# Fitting a two-helix minibinder to a DUF7681 protein

The starting design is a 68-residue minibinder that lays two helices against a largely helical surface of its target, a DUF7681 family protein from Deinococcus.

Starting design: MSRKDILKLLIKPFLRAFKRIFRYLSRAGSDGSDDDDEEREERARLTARIARTALKIFKLLVRLLASS

Target: MNDLTPFDPRPLVSEAQGEVLVQTREAYKALHAQLLTLPPSRERAVALTELETSAMWATKAITHSWPAATTQTPEVNHA

Backbone model:
Amino acid sequence: MNDLTPFDPRPLVSEAQGEVLVQTREAYKALHAQLLTLPPSRERAVALTELETSAMWATKAITHSWPAATTQTPEVNHA
Amino acid sequence: MSRKDILKLLIKPFLRAFKRIFRYLSRAGSDGSDDDDEEREERARLTARIARTALKIFKLLVRLLASS
């Protein structure tokens, strides 16, 4: 679902929150790839399935349910 | 559905996946099989990489929950 439109006023995602989103997605992809290097087994298959389920929900949290930017967003500069 | 509800749903499968992976790696090393030194070192390095990546994910999930 492509929800980003330039005409709708929407809460801005802070740079820190955007970094966490990207890092989370990349870390799931990295872990999934690392598991695929293990020898095939029933235990690996279950672990891959559970990881994929967790990644699905993380993606939904990232793309669908971002908190409103009107909350206290952290400062961009190093504190 | 709130962000907190979604985050709760992702943590359980992640923890189960991590537990399964860690138990698998531990059992393979203790199965009584005769392992080469090179193979043992490669397994340890892979285990460390997997653990670091899983820890990174866990820290990111905690930050997402805290920001809710």

The binder's first helix runs from Arg3, beside target Ser65, past target Trp57 and Ser54, to salt bridges from Arg16 to target Glu50 and from Arg27 to target Glu43. Its second helix travels back across target Leu38, Gln34, Leu31 and Val20.

All structures and binding effects described here, however plausible, are computed predictions rather than measurements. Each variant is compared with the parent sequence, meaning the best design so far, and every swap is in the binder.

## The middle of both helices

Problem: What happens to predicted binding if we go with R49K+I50V?

Solution: Very little, so the parent sequence stays. Binder Lys49 sits closer to target Gln34 than the arginine does, and Val50 meets target Leu31, which isoleucine only grazes. Binder Thr53 loses target Ala30. Both swaps conserve side-chain character, which may explain the tie.

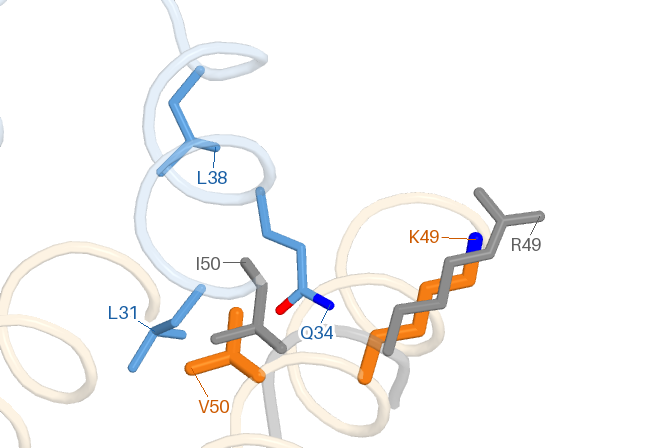
I50V and R49K are shown near target Leu31, Gln34 and Leu38, with old side chains gray, new ones orange and target residues blue. Each close-up shows one of several predicted models, with close polar atoms joined by dashes; the text goes by what most predictions agree on, which may be fewer bonds.

Problem: With P13H+K56R, would you expect a stronger or weaker binder?

Solution: Stronger, in the prediction, and both swaps carry forward. Binder His13 keeps proline's contacts with target Thr53 and Ser54 and adds a hydrogen bond to target Glu50. Removing a proline may also steady the helix. Position 56 only brushes target Ala27 either way, so His13 is the likelier contributor, though the swaps are not tested separately.

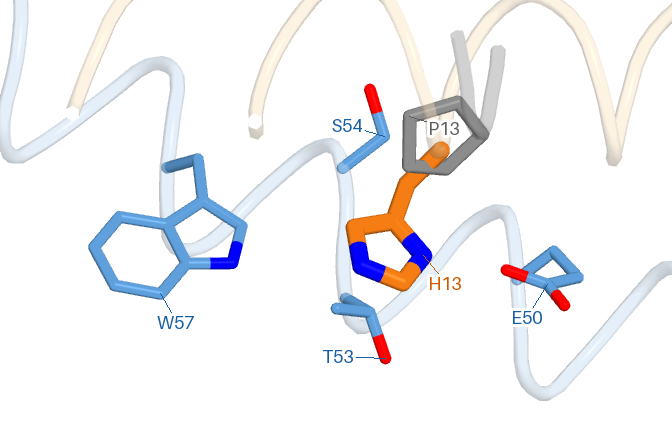
P13H is shown with target Glu50, Thr53, Ser54 and Trp57.

Problem: Can you say whether L10S raises predicted binding?

Solution: It does, by a large margin, and Ser10 joins the parent sequence. Like leucine, serine lies against target Trp57 and Ala58, but its hydroxyl also hydrogen-bonds to target Tyr28 and Ser54. A small polar residue seems to satisfy these target hydroxyls while letting the helix settle closer: binder Leu7 now reaches target Ala61, and Ala17 reaches target Ala47.

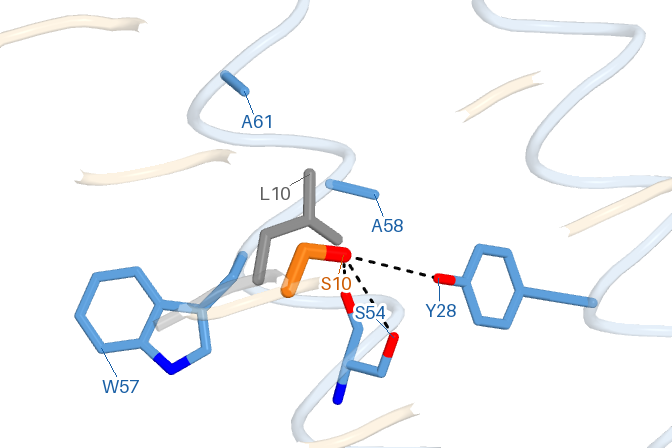
L10S is shown with target Tyr28, Ser54, Trp57 and Ala58.

## Around target Gln34, Leu38 and Glu43

Problem: What does I50T do to the binder's modelled affinity?

Solution: Lowers it, so Ile50 stays. Isoleucine rests on target Leu31, whereas threonine hydrogen-bonds to target Gln34 instead. The new bond, probably competing with water, apparently cannot repay the lost hydrophobic contact.

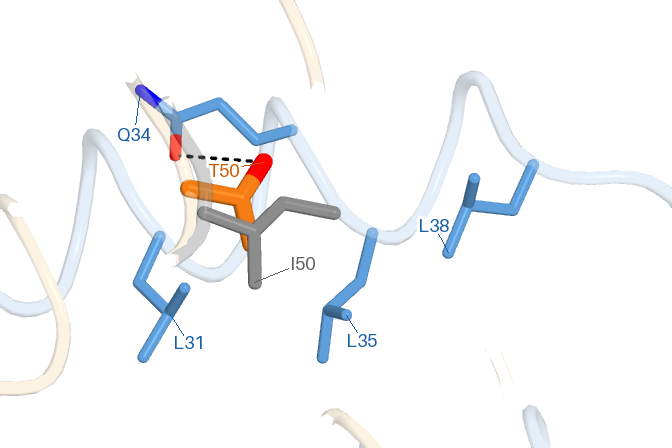
I50T is shown with target Leu31, Gln34, Leu35 and Leu38.

Problem: Does L46Q+L61I+V62E hurt predicted binding?

Solution: Yes, it hurts, and the variant is dropped. Binder Gln46 replaces leucine's glancing contacts with a hydrogen bond to target Thr37 and packing against target Leu38. Position 61 stays marginal, position 62 has no lasting contact, and binder Arg49 loses target Gln34. These contacts do not clearly explain the decline.

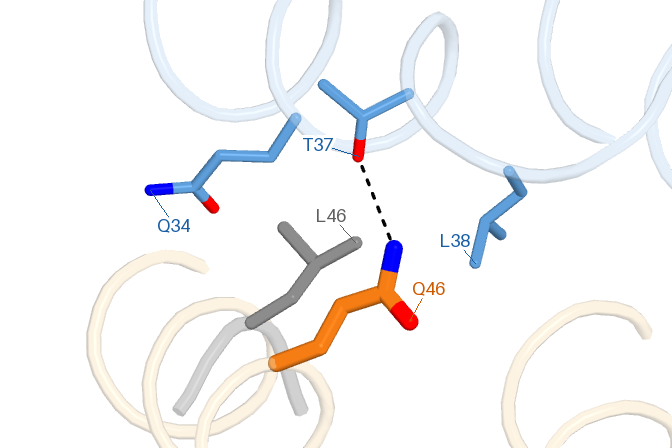
L46Q is shown with target Gln34, Thr37 and Leu38.

Problem: What happens to computed binding with Y24I+G29A+L46Q?

Solution: It improves, and all three swaps enter the parent sequence. Binder Tyr24 leans on target Leu38, whereas Ile24 lies against target Glu43 and Arg44. Binder Gln46 covers target Leu38 and hydrogen-bonds to the side chain and backbone of target Thr37. Binder Ala29 makes no steady contact but may favor the helix more than glycine does. The credit belongs to the set, especially as L46Q also appears in the preceding, losing variant.

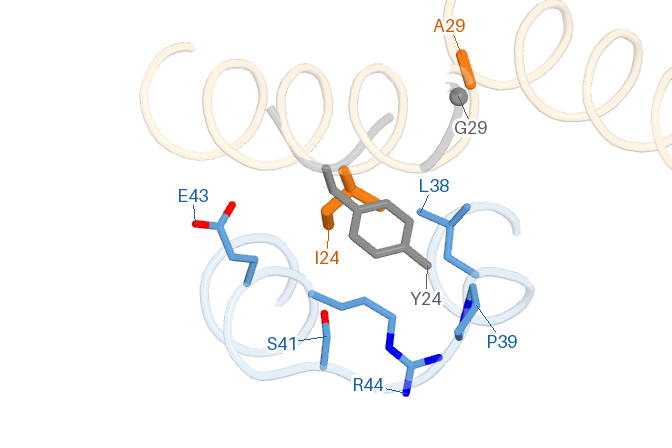
Y24I and G29A are shown with target Leu38, Ser41, Glu43 and Arg44.

## From target His64 to Tyr28

Problem: If I6L+R56V were made, would you predict a stronger or weaker binder?

Solution: Neither; the prediction is comparable, and the parent sequence stands. Binder Leu6 keeps isoleucine's contacts with target Trp57, Lys60 and Ala61 and adds target His64. Val56 scarcely reaches target Ala27, which arginine contacts. A small gain and a small loss may cancel.

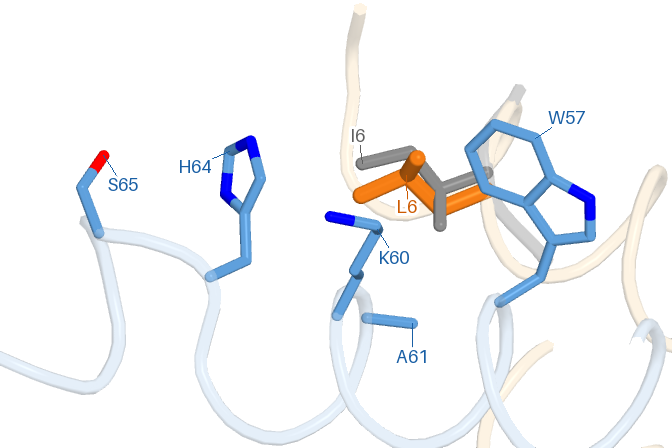
I6L is shown with target Trp57, Lys60, Ala61 and His64.

Problem: Would you say R3E+F14L raises modelled binding?

Solution: It doesn't; modelled binding is flat, and neither swap is kept. Binder position 3 shifts from target Ser65 and Trp66 to target Ala61 and His64, while Leu14 loosens phenylalanine's contact with target Leu51. The tolerated charge reversal suggests that Arg3's charge matters little.

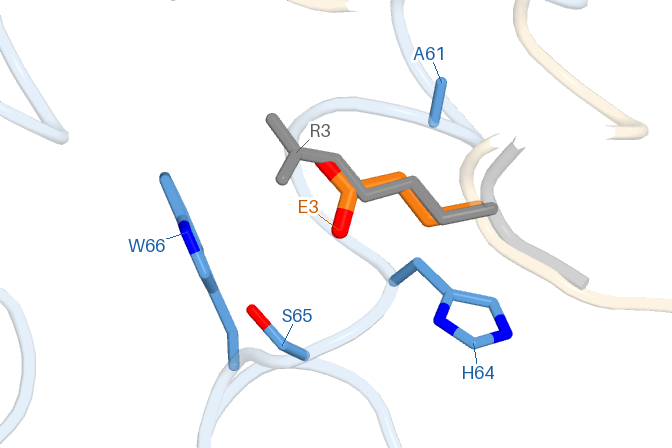
R3E is shown with target Ala61, His64, Ser65 and Trp66.

Problem: What does L61N do to predicted affinity?

Solution: Nothing meaningful, so Leu61 remains. Leucine only skims target Tyr28, Ser54 and Ala58, while asparagine hydrogen-bonds to that tyrosine. The cost of taking water away from the amide may offset the bond.

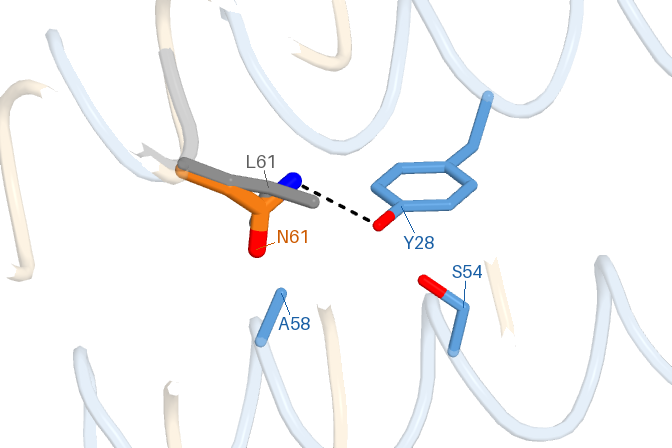
L61N is shown with target Tyr28, Ser54 and Ala58.

Problem: Does S2H+A17Y+I57Y hurt computed binding?

Solution: Yes, severely, and it is discarded. The variant cannot be placed reliably on the target, so its contacts are unknown. In the parent sequence, Ser2 is peripheral, Ala17 nestles against target Ala47, Glu50 and Leu51, and Ile57 against target Ala27, Tyr28 and Leu31. Crowding by either tyrosine is plausible but unproven.

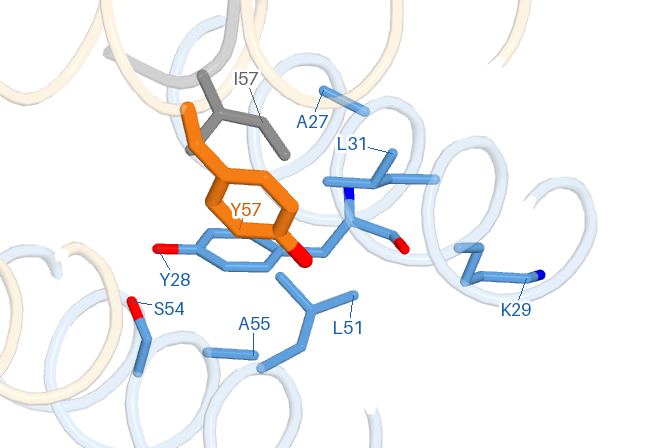
I57Y, laid onto the parent sequence's pose, is shown with target Ala27, Tyr28, Leu31 and Leu51.

## Around target Ala47 and Leu31

Problem: What happens to predicted binding if we choose R20S+I21W+L64I?

Solution: It is roughly unchanged, and the parent sequence holds. Binder Ser20 trades arginine's salt bridge with target Glu43 for a hydrogen bond to that residue's backbone. Trp21 meets target Leu35 as isoleucine does, and Ile64 adds target Val20 while keeping target Ile62. There seems to be room for bulk at position 21, without evident reward.

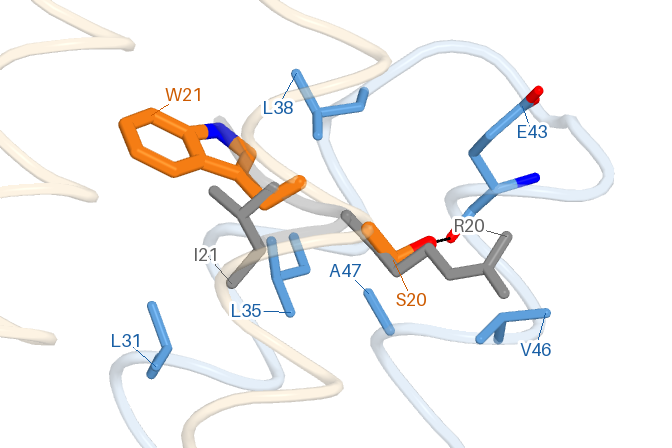
R20S and I21W are shown with target Leu35, Glu43, Val46 and Ala47.

Problem: Would you expect R3S+R16Y+A17L to give a stronger or weaker binder?

Solution: Weaker, as modelled, so it is set aside. Binder Ser3 exchanges arginine's packing for hydrogen bonds to the backbone of target Ala61 and Ser65. Tyr16 still touches target Glu50 but offers no positive charge. Leu17 loses alanine's contact with that glutamate, and binder Phe14 moves off target Leu51 toward target Tyr28, Leu31 and Ser54. Lost charge pairing or disturbed packing could be responsible.

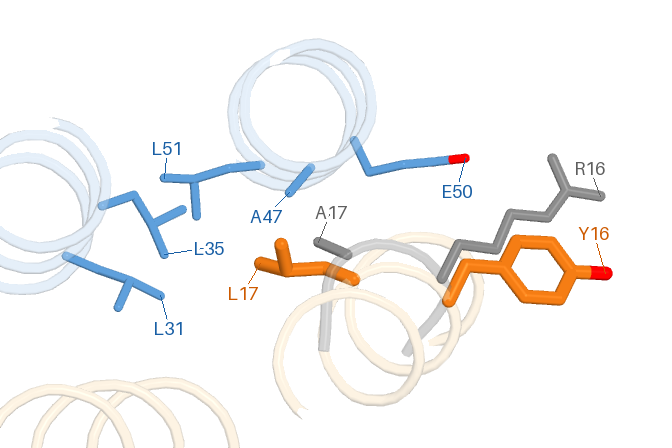
A17L and R16Y are shown with target Ala47, Glu50 and Leu51.

Problem: Can you say whether R20Q raises computed binding?

Solution: It doesn't; the prediction is level, and Arg20 stays. Glutamine gives up the salt bridge but still lies against target Glu43, Val46 and Ala47. This lone swap suggests that the bridge is dispensable.

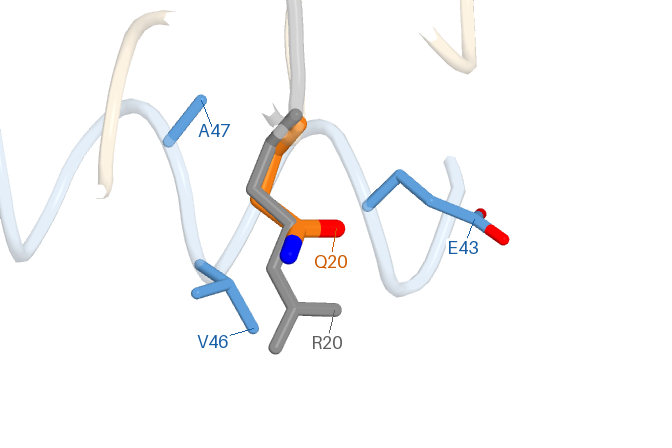
R20Q is shown with target Glu43, Val46 and Ala47.

Problem: What does R3A+T53L do to expected affinity?

Solution: Expected affinity holds steady, and so does the parent sequence. Binder Ala3 touches target His64 instead of target Ser65 and Trp66. Leu53 replaces threonine's hydrogen bond to target Gln34 with packing and stays against target Ala30 and Leu31. Nonpolar contact may stand in for the bond.

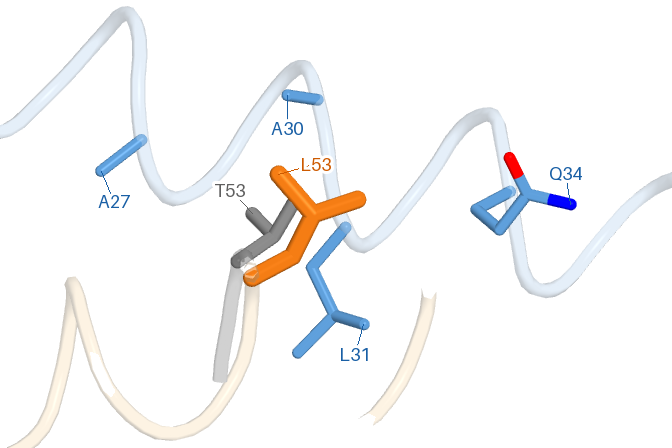
T53L is shown with target Ala27, Ala30, Leu31 and Gln34.

## The target's glutamates and the interface edges

Problem: Does R3V+H13N+I24W hurt modelled binding?

Solution: Yes, it does, and none of the swaps is kept. Binder Asn13 stays beside target Thr53 and Ser54 but lacks histidine's hydrogen bond to target Glu50. Trp24 leaves target Glu43 for target Leu38 and Pro39, while binder Gln46 loses that leucine. Val3 meets target Ala61, His64 and Ser65. Since other variants tolerate changes at position 3, the missing bond or the bulky tryptophan is the likelier cause.

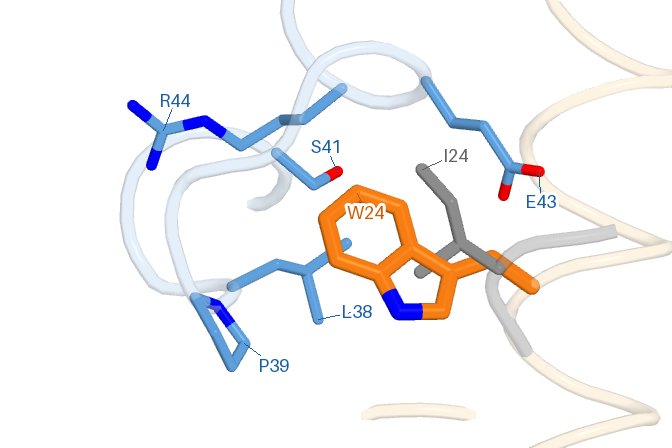
I24W is shown with target Leu38, Pro39, Glu43 and Arg44.

Problem: What happens to predicted binding with A17M+R20E?

Solution: Nothing much, so the parent sequence continues. Binder Met17 keeps alanine's contacts and extends to target Leu31 and Leu35, perhaps because its unbranched chain bends to fit. Glu20 loses the salt bridge and puts a like charge beside target Glu43. The effects may cancel, or both may be small.

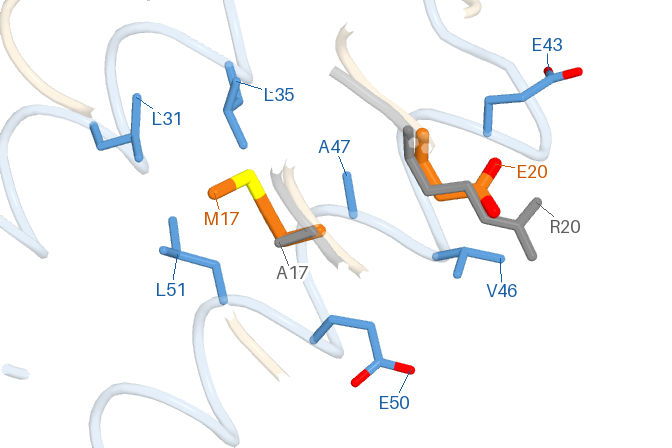
A17M and R20E are shown with target Leu31, Leu35, Glu43 and Glu50.

Problem: If R20Y+R56I were made, would you predict stronger or weaker binding?

Solution: Neither; predicted binding is comparable, and the swaps are left behind. Binder Tyr20 covers target Glu43, Val46 and Ala47 without a salt bridge, and Ile56 loosens arginine's contact with target Ala27. Binder Arg16 gains a salt bridge to target Glu50, possibly compensating.

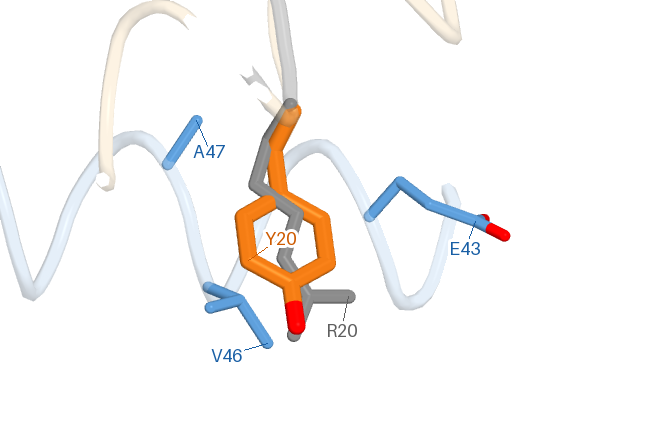
R20Y is shown with target Glu43, Val46 and Ala47.

Problem: Would you say R3H+R16E+Q46F raises computed binding?

Solution: It doesn't; computed binding is flat, and the parent sequence stays. Binder His3 gains hydrogen bonding to target Ser65, while Phe46 gives up glutamine's bonds to target Thr37 and rests on target Gln34 and Leu38. Glu16 still touches target Glu50 despite the like charge, which weakens the case that position 16 must be positive.

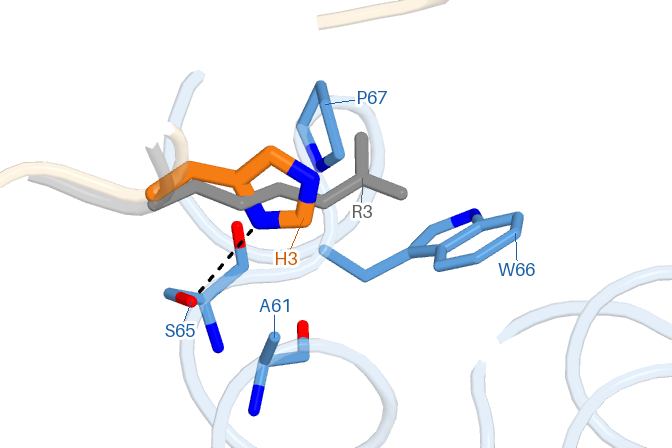
R3H is shown with target Ala61, Ser65, Trp66 and Pro67.

Problem: What does R27K do to modelled affinity?

Solution: Nothing appreciable, and Arg27 is retained. Arginine's salt bridge to target Glu43 disappears, lysine finds no lasting partner, and binder Arg23 also leaves that glutamate. These edge contacts probably contribute little.

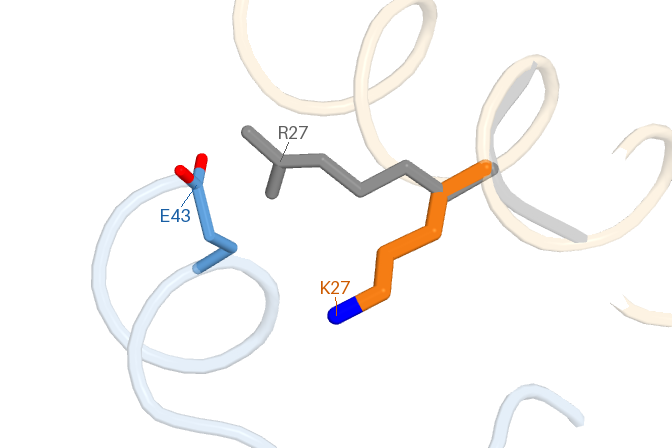
R27K is shown with target Glu43.

## The whole interface

The best design carries L10S+P13H+Y24I+G29A+L46Q+K56R. It is predicted to bind far better than the starting design, with a confidently modelled interface.

Final design: MSRKDILKLSIKHFLRAFKRIFRILSRAASDGSDDDDEEREERARQTARIARTALRIFKLLVRLLASS

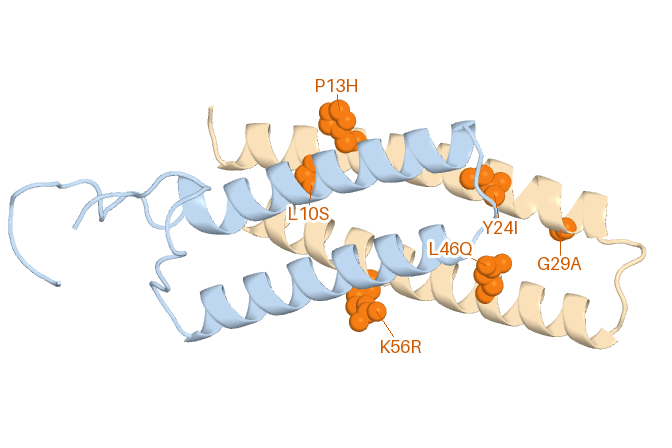
The final complex is shown with the target pale blue, the binder pale orange and side chains that differ from the start as orange spheres.

The predictions most clearly favor a small hydrogen-bonding side chain at binder position 10, where serine engages target Tyr28 and Ser54. They also favor histidine at 13, reaching target Glu50, and isoleucine at 24 together with Ala29 and Gln46, although that evidence comes from combined swaps.

Around this polar center, the favored design keeps hydrophobic contacts: binder Ile6 and Leu9 against target Trp57, Ile21 against target Leu35, and Ile57 against target Tyr28 and Leu31. Position 50 does better nonpolar, and position 17 accommodates alanine or flexible methionine. Positions 3, 20 and 56 accept varied chemistry, and neither salt bridge to target Glu43 appears individually essential.

The predictions argue against threonine at 50 and, less certainly because other swaps accompany them, against tyrosine at 17 or 57, leucine at 17, asparagine at 13 and tryptophan at 24. An added hydrogen bond is no guarantee of progress: it is favored most clearly where the side chain also preserves the packing around it.